Side-chain changes in an antibody Fv modeled against a bacterial TfoX domain protein

The target was a bacterial TfoX N-terminal domain-containing protein, and the sequence used may represent just one domain of it.

Target sequence: MPYDEQLARRVRPLMALRRGFSEKKMFGGVAYFLDGNLCVGVSKDSLIVRVGLDAYEAALREPHVTTFGPVKRVMRGWVLVCPGGLEQLGSIRSWVERGVEFVETLPPK

The site centered on an arginine-bearing loop, together with the helix leading into it, a neighboring acidic loop and the target's C-terminal tail. The binder was an antibody Fv.

Starting design: VH: QVQLQQSGPRLVRPSQTLSLTCAISGDSVTNSKVDWSWIRQSPSRGLEWLGRTYYKVRWKNYYAVSVKSRITVNPDTSRNQFTLQLNSVTPEDTALYYCARAESRSSYPTEFAYWGQGTLVTVSS VL: QSALTQPASVSGSPGQSITISCTGTSSDPGTMNYVSWYQQHPDKAPKVLLYDATKRASGVSSRFSGSKSGNTASLTISGLQAEDQADYHCSSPAEGNLHVFGGGTKLTVL

The two are predicted to dock like this:
């Protein structure tokens, strides 16, 4: 049940110093939270990003982006960014910042 | 202008609780864009961040590992202030104590732009 | 408790430039992005000079500048003046919702 630990090592520094940060092993990988709201995570080789409902359809139209969740229960407002979408310098940071931007609009849990 | 005014005793006996208050003017303790911190300074350890509280729908608190078992930072919205309680003090807790407001920039708590005047607390028999 | 290392002291003559370093551990490569710098004169509270490693706080002279490279942030004071004699501190947010200060640097103006 491994997830890409190199990807996690690249993502975690973009989250760990933020106010309200916490982490938990989830989804067979790792999830990063801000004030109790899951923001981004690593599952297998892909980045989970909570973009929210307003940005959801647009995010899905981007290359290398797919739905997140079980086939029968897709989680709207959440996307998976596959490895092709994470290769360019700054892509991981850009996706993390999109998740942070949305999660910062939410009340803490 | 934001001002932080400290008050509290300057002498505390070993094993007692150190309590300090930071009164806020020019801002609200519930300002969700900032954090309210306690920082102390001693010749042997320099500046030492102790902990903070901030408001985002409810209160969140975070404390330095070195004091986490003994510290509480309490906001008081009715008086627009926040307090430090440090239990079971020893002479090692003798220091100049500051309250400070940290800015929050893109969800990072970064610079302490506003500081209280400082309170020198001596822990001695 | 300090995860930020500063030299204990630096000195310079009026008109010279000096640089004070603030080095984090290798486990925190992005930490230097969020370093703040403070000047502290005797018997006074610290005063913020820089934030986000390079950005100058309001009202701070352009003689104070910041940079970062790898795991080190640096404060440079150009055109050194007698009133620059003070203690200088760096700080950064740290993992676990914490915050840390460097050990401090005493600047002597000769």
């Amino acid at each position: 049940m491994p997830y890409d630990e190199q990807l996690a090592r690249r993502v975690r520094p973009l989250m760990a110093l933020r106010r309200g940060f916490s982490e938990k092993k989830m989804f067979g990988g790792v999830a990063y939270f801000l004030d109790g709201n899951l923001c981004v995570g690593v599952s297998k080789d892909s980045l989970i990003v909570r973009v929210g409902l307003d940005a959801y359809e647009a995010a899905l139209r981007e290359p290398h982006v797919t739905t997140f969740g079980p086939v029968k229960r897709v989680m709207r407002g959440w996307v998976l960014v596959c490895p092709g979408g994470l290769e360019q310098l700054g892509s991981i940071r850009s996706w993390v910042e999109r998740g942070v931007e949305f999660v910062e609009t939410l009340p803490p849990k | 202008q934001v001002q932080l005014q400290q008050s509290g005793p300057r002498l505390v006996r070993p094993s007692q609780t150190l309590s300090l208050t930071c009164a806020i003017s020019g801002d609200s303790v519930t300002n969700s864009k900032v954090d309210w911190s306690w920082i102390r300074q001693s010749p042997s350890r320099g500046l030492e961040w102790l902990g903070r509280t901030y408001y985002k729908v409810r209160w969140k608190n975070y404390y330095a590992v070195s004091v986490k078992s003994r510290i509480t930072v309490n906001p008081d919205t009715s008086r627009n202030q926040f307090t430090l309680q440090l239990n079971s003090v020893t002479p090692e807790d003798t220091a100049l104590y500051y309250c400070a407001r940290a800015e929050s920039r893109s969800s990072y708590p970064t610079e302490f732009a506003y500081w209280g005047q400082g309170t020198l607390v001596t822990v001695s028999s | 408790q300090s995860a930020l290392t500063q030299p204990a002291s630096v000195s310079g003559s009026p008109g010279q430039s000096i640089t004070i370093s603030c080095t984090g551990t290798s486990s925190d490569p992005g930490t230097m992005n969020y370093v703040s710098w403070y000047q502290q004169h005797p018997d006074k509270a610290p005063k913020v000079l820089l934030y986000d490693a390079t950005k100058r706080a309001s009202g701070v002279s352009s003689r104070f500048s910041g940079s970062k490279s790898g795991n080190t942030a640096s404060l440079t004071i150009s055109g050194l003046q007698a009133e620059d004699q003070a203690d200088y501190h760096c700080s950064s947010p740290a993992e676990g919702n914490l915050h840390v200060f460097g050990g401090g640097t005493k600047l002597t103006v000769l």

Heavy- and light-chain residues carry the prefixes H: and L:, while target residues have none, so L17 is a target leucine. Numbering runs sequentially along each chain and follows no antibody scheme. All structures and outcomes here were computed rather than measured, so read every effect on binding as a prediction.

In the starting model, the heavy chain surrounded R18 and R19, and its CDR-H2 reached D35, E104 and the tail from P107 to K109. The light chain met R12, A16, L17, G20 and F21. Each step was made on the best design so far, called the incumbent, and was judged against it.

Step 1. P to I at position L:93 was likely detrimental to binding, relative to the incumbent. This CDR-L3 proline had rested against L17. The variant could not be placed reliably on the target, so its contacts were unknown. Isoleucine is also nonpolar, but it is bulkier and lacks the ring that restrains the backbone, and either difference may have mattered. The proline stayed.

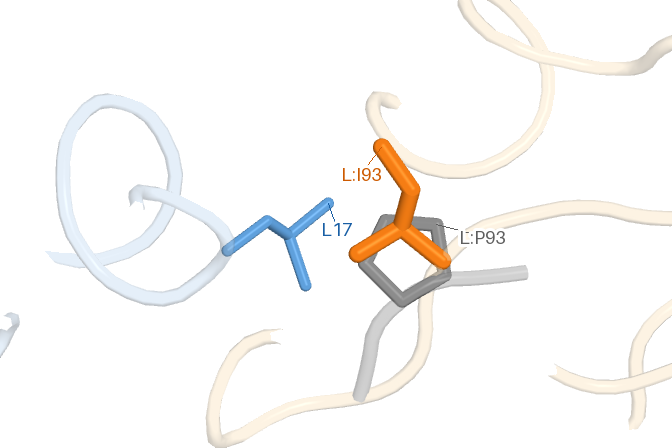
P to I at position L:93 beside target L17, with the old side chain in gray, the new one in orange and the target in blue. Dashes in these pictures mark polar contacts in a single prediction; the discussion ignores those that don't recur across predictions.

Step 2. When Y to R at position H:108 and N to R at position L:97 went into the binder, predicted affinity fell. H:Y108 had lain against L17 and R18, hydrogen bonding to R18 and the L14 backbone. L:N97 had touched G20 and hydrogen bonded to the backbone of G20 and F21. No dependable model of the new complex emerged. Extra positive charge near an arginine-rich loop was a plausible liability, but the loss could not be assigned to either change, and both were dropped.

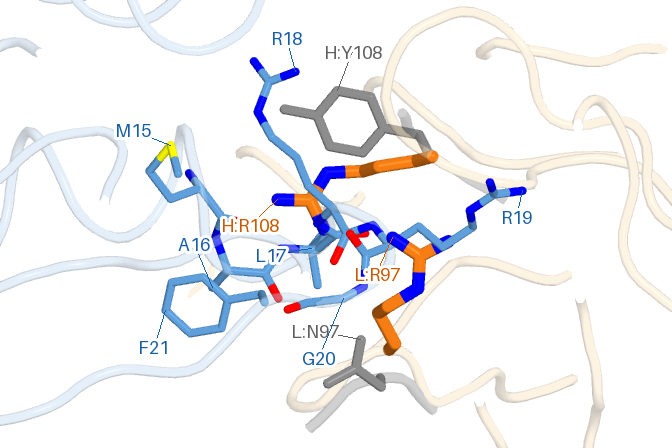
Y to R at position H:108 and N to R at position L:97, laid onto the earlier design's pose, with target residues M15 through F21.

Step 3. I'd call K to R at position H:56 a predicted loser for binding. The CDR-H2 lysine had formed salt bridges with D35 and E104 while leaning on P108. Arginine keeps the charge but ends in a broader, flat group that needs different room. The variant's placement was too uncertain to show what went amiss, and lysine remained.

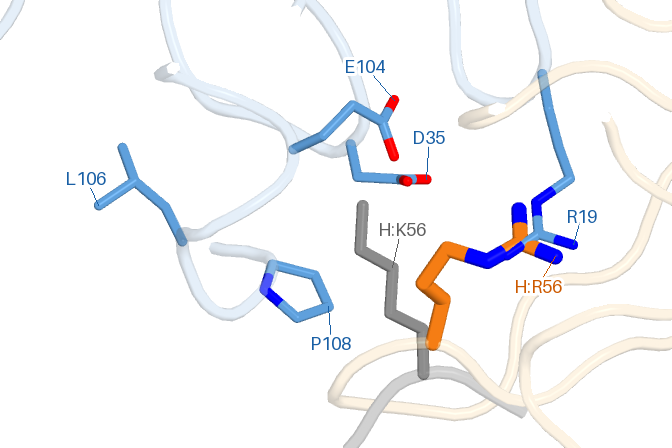
K to R at position H:56, laid onto the earlier design's pose, near target R19, D35, E104 and P108.

Step 4. Here P to M at position L:93 lowered predicted binding. The model gave no trustworthy view of what replaced proline's contact with L17. Flexible methionine and branched isoleucine had now both fallen short, suggesting that the position depended on proline's compact shape or its hold on the loop. The starting design remained the incumbent.

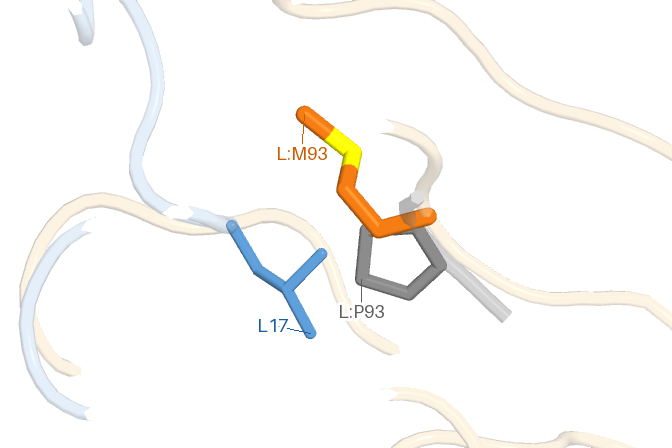
P to M at position L:93, with target L17.

Step 5. Relative to the incumbent, G to E at position L:30 was predicted to benefit binding. The CDR-L1 glycine had made no lasting contact with the target. Glutamate lay against P13 and L14 and formed a salt bridge with R93. Its short hydrocarbon stem and charged tip probably suited this spot, where nonpolar surface adjoins a positive charge. The variant became the incumbent.

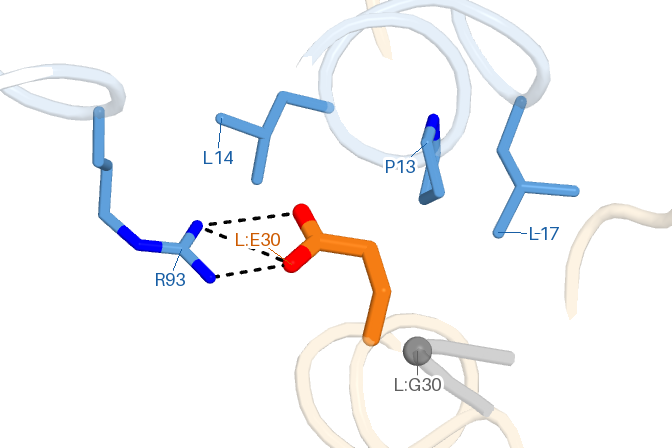
G to E at position L:30, with target P13, L14, L17 and R93.

Step 6. With S to V at position H:104 in the binder, predicted affinity rose sharply. The CDR-H3 serine had only grazed R19, whereas valine packed against it. Although arginine is charged, its stem and flat faces offer surface for a nonpolar neighbor, and a closer fit there probably explained the gain. Valine was carried forward alongside L:E30.

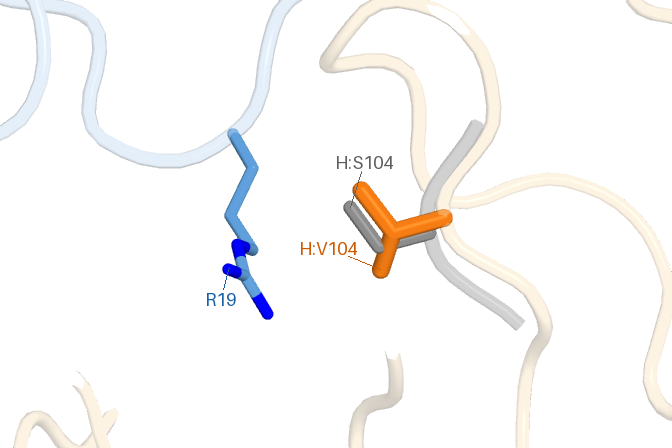
S to V at position H:104, with target R19.

Step 7. I'd call the pairing of V to S at position H:104 with A to P at position L:57 a heavy loser for predicted binding. Serine again made only glancing contact with R19, and position L:57, in CDR-L2, had no persistent contact as either residue. Given step 6, losing valine was the likely main cause, although the proline's own effect was not isolated. Neither change was kept.

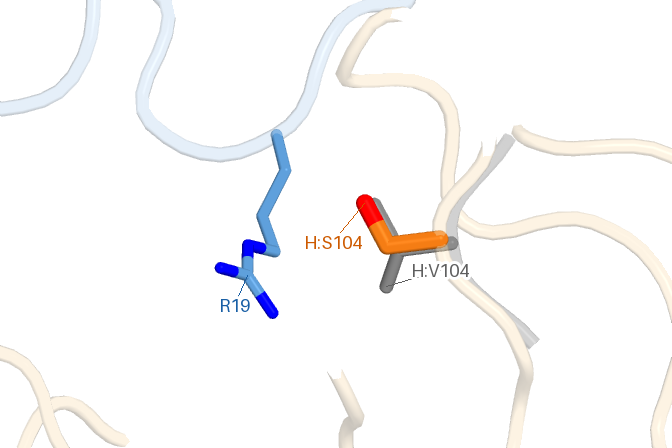
V to S at position H:104, with target R19.

Step 8. K to R at position H:56, tried on the current incumbent, lowered predicted binding. Like lysine, arginine lay against D35 and P108 and formed a salt bridge with D35. However, it lost the bridge to E104 and brought its positive charge close to R19. Repulsion from R19 was a plausible cause, a reminder that a conservative swap can still move a charge into unfavorable surroundings. The incumbent stood.

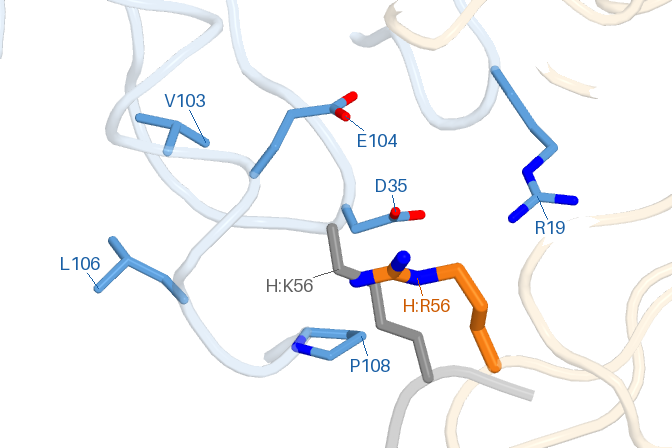
K to R at position H:56, among target R19, D35, E104 and P108.

Step 9. Y to F at position H:108 was predicted to be neutral for binding, relative to the incumbent. Removing the hydroxyl cost the hydrogen bonds to R18 and the L14 backbone, but the ring still covered L17 and R18, and L:Y34 picked up a contact with L17. The ring's packing therefore seemed to matter more than the hydrogen bonds. With no advantage for phenylalanine, tyrosine stayed.

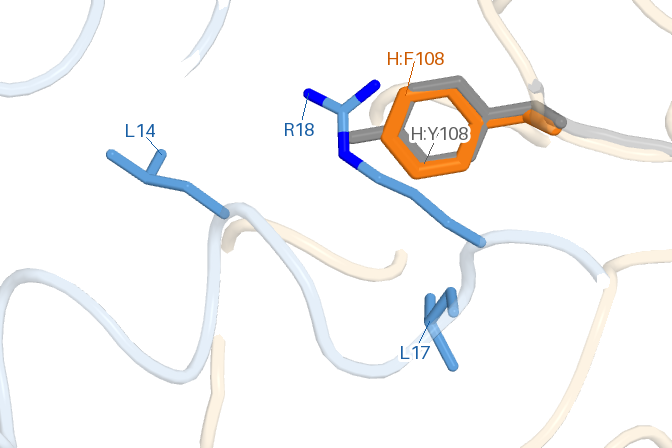
Y to F at position H:108, with target L14, L17 and R18.

Step 10. When V to G at position H:57 and L to Q at position L:98 went in together, predicted affinity rose. Glycine gave up valine's contacts with P107 and P108, and neither residue at L:98 engaged the target consistently. Nearby, H:R58 settled onto P108, while H:K60 exchanged its salt bridge with D35 for packing against D35 and P108. Glycine's backbone freedom may have let CDR-H2 reseat itself, but the contacts did not clearly explain the gain, and neither change was tested alone. Both entered the new incumbent.

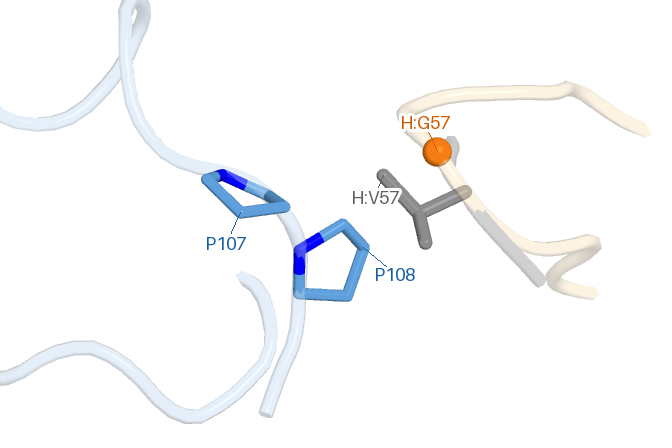
V to G at position H:57, with target P107 and P108.

Step 11. I'd call K to R at position H:56 combined with E to G at position L:30 a predicted loser for binding. Arginine kept the D35 salt bridge and the P108 contact and added hydrogen bonds to the backbone of E104 and L106, yet it again sat close to R19. Glycine surrendered the P13 contact and the R93 salt bridge. Earlier single changes had favored lysine and glutamate at these positions, so both replacements may have contributed. They were discarded.

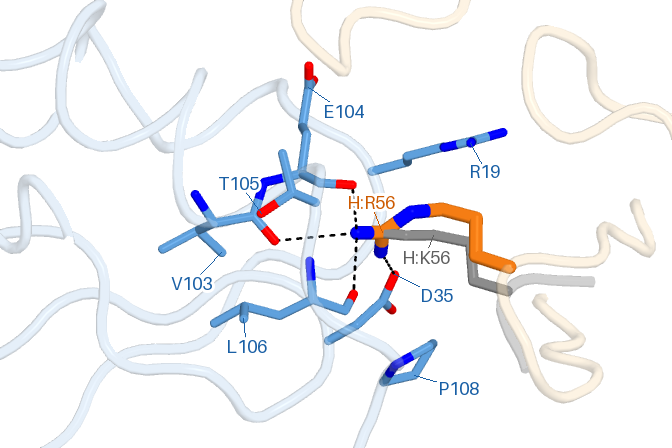
K to R at position H:56, with target R19, D35, E104, L106 and P108.

Step 12. Here R to Q at position H:58 kept predicted binding steady. Glutamine preserved the packing against P108 but lacked arginine's hydrogen bond to the K109 backbone. That bond and the positive charge apparently added little on balance. The incumbent kept its arginine.

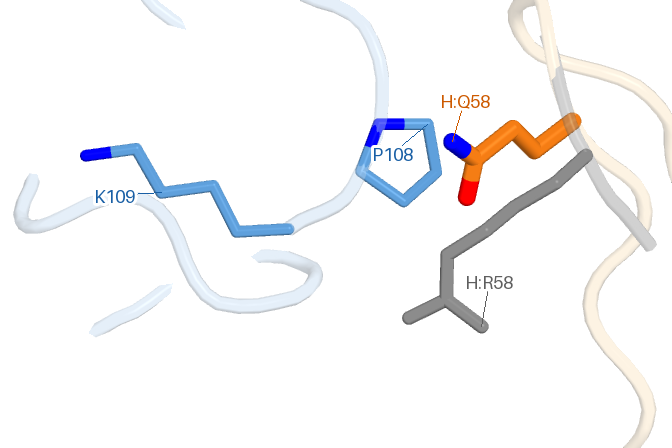
R to Q at position H:58, with target P108 and K109.

Step 13. R to L at position H:58 together with S to T at position H:106 was expected to be neutral for binding, relative to the incumbent. Leucine, like glutamine, touched P108 without bonding to K109. In CDR-H3, threonine retained the backbone hydrogen bond to R18 but lost serine's side-chain bond to R18 and its backbone bond to E104. The lost bonds seemed dispensable, though opposing effects of the two changes could have canceled. Neither was adopted.

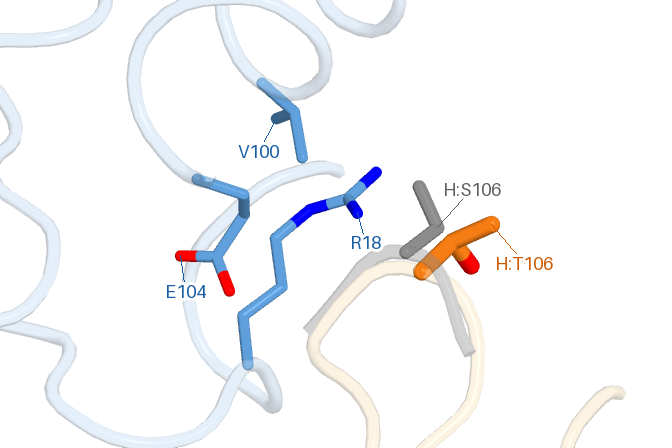
S to T at position H:106, with target R18, V100 and E104.

Step 14. When V to T at position H:34 was introduced, predicted affinity held. This CDR-H1 residue hydrogen bonded to R19 through its backbone both before and after. Threonine has nearly the same branched shape as valine, which probably left the backbone undisturbed. Valine was retained.

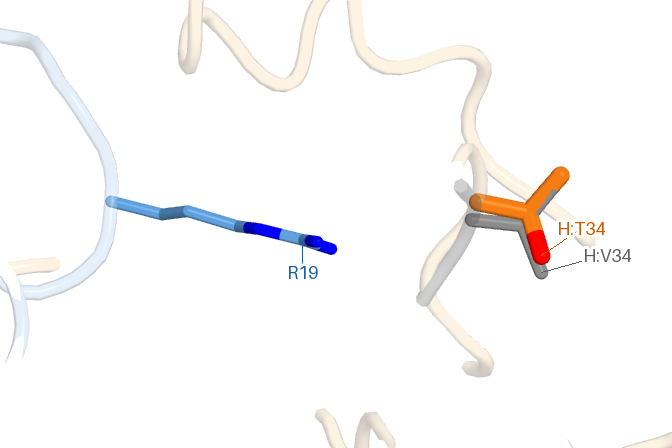
V to T at position H:34, with target R19.

Step 15. I'd call K to L at position H:56 neutral for predicted binding. Leucine maintained the contact with P108 but could not form the salt bridge to D35. A salt bridge can bring little net benefit, because its charges must shed water in order to pair. Since an uncharged residue was tolerated, arginine's earlier penalty more likely came from its shape or its charge near R19 than from a missing bridge. The incumbent was unchanged.

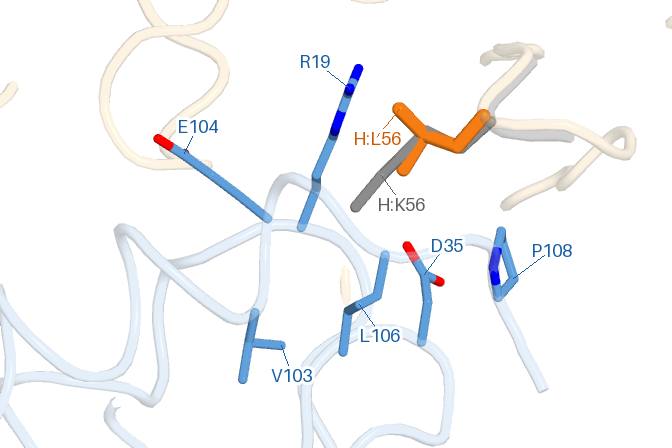
K to L at position H:56, with target R19, D35, E104 and P108.

Step 16. Here V to W at position H:34 lowered predicted binding. The backbone hydrogen bond to R19 disappeared, and tryptophan only brushed that residue. H:D35 gained packing against R19, evidently without making up the difference. Unlike threonine, the large ring probably shifted the local backbone. The change was rejected.

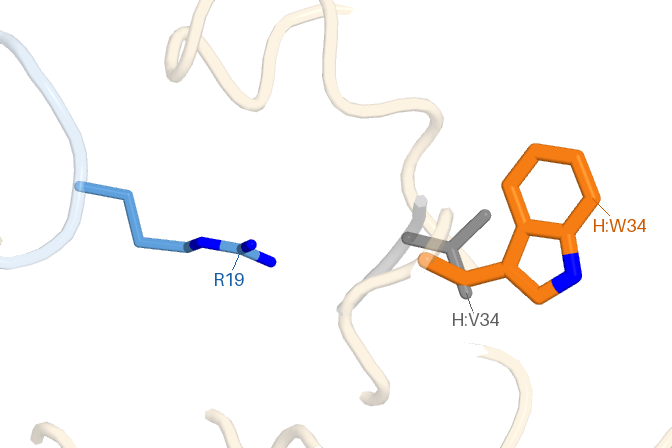
V to W at position H:34, with target R19.

The best design overall was the incumbent from step 10, whose predicted binding ranked far above that of the start and whose interface was modeled with confidence. It carried G to E at position L:30, S to V at position H:104, V to G at position H:57 and L to Q at position L:98.

Final design: VH: QVQLQQSGPRLVRPSQTLSLTCAISGDSVTNSKVDWSWIRQSPSRGLEWLGRTYYKGRWKNYYAVSVKSRITVNPDTSRNQFTLQLNSVTPEDTALYYCARAEVRSSYPTEFAYWGQGTLVTVSS VL: QSALTQPASVSGSPGQSITISCTGTSSDPETMNYVSWYQQHPDKAPKVLLYDATKRASGVSSRFSGSKSGNTASLTISGLQAEDQADYHCSSPAEGNQHVFGGGTKLTVL

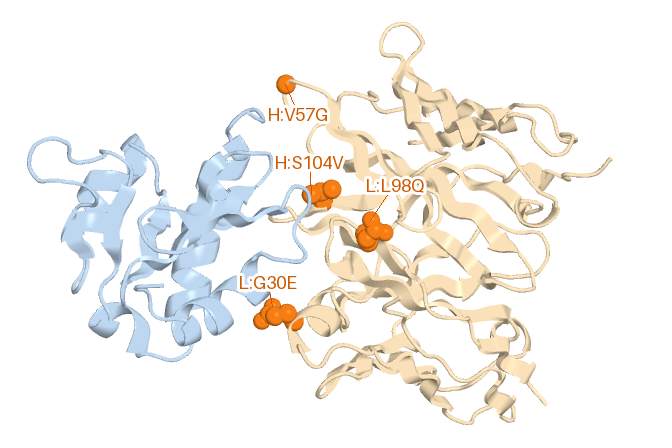
The whole final complex, with the target in pale blue, the binder in pale orange and the side chains that differ from the start as orange spheres.

Above all, the predictions favored a close fit around target R19. Valine at H:104 was much preferred to serine and joined H:Y54 and H:P109 in packing against that arginine, while the backbones of H:S32, H:V34 and H:S107 hydrogen bonded to it. Position H:34 suited a small branched residue, either valine or threonine. Next door, L17 and R18 accepted either a tyrosine or a phenylalanine ring at H:108, and proline fared best at L:93. Glutamate at L:30 extended the interface to P13 and R93.

At the target's tail, the models appeared to value packing against P108 more than individual polar bonds. Lysine or leucine served at H:56, and arginine, glutamine or, in a paired change, leucine served at H:58. Glycine at H:57 and glutamine at L:98 were supported only as a pair. The predictions argued against arginine at H:56, tryptophan at H:34, isoleucine or methionine at L:93, and arginines placed together at H:108 and L:97.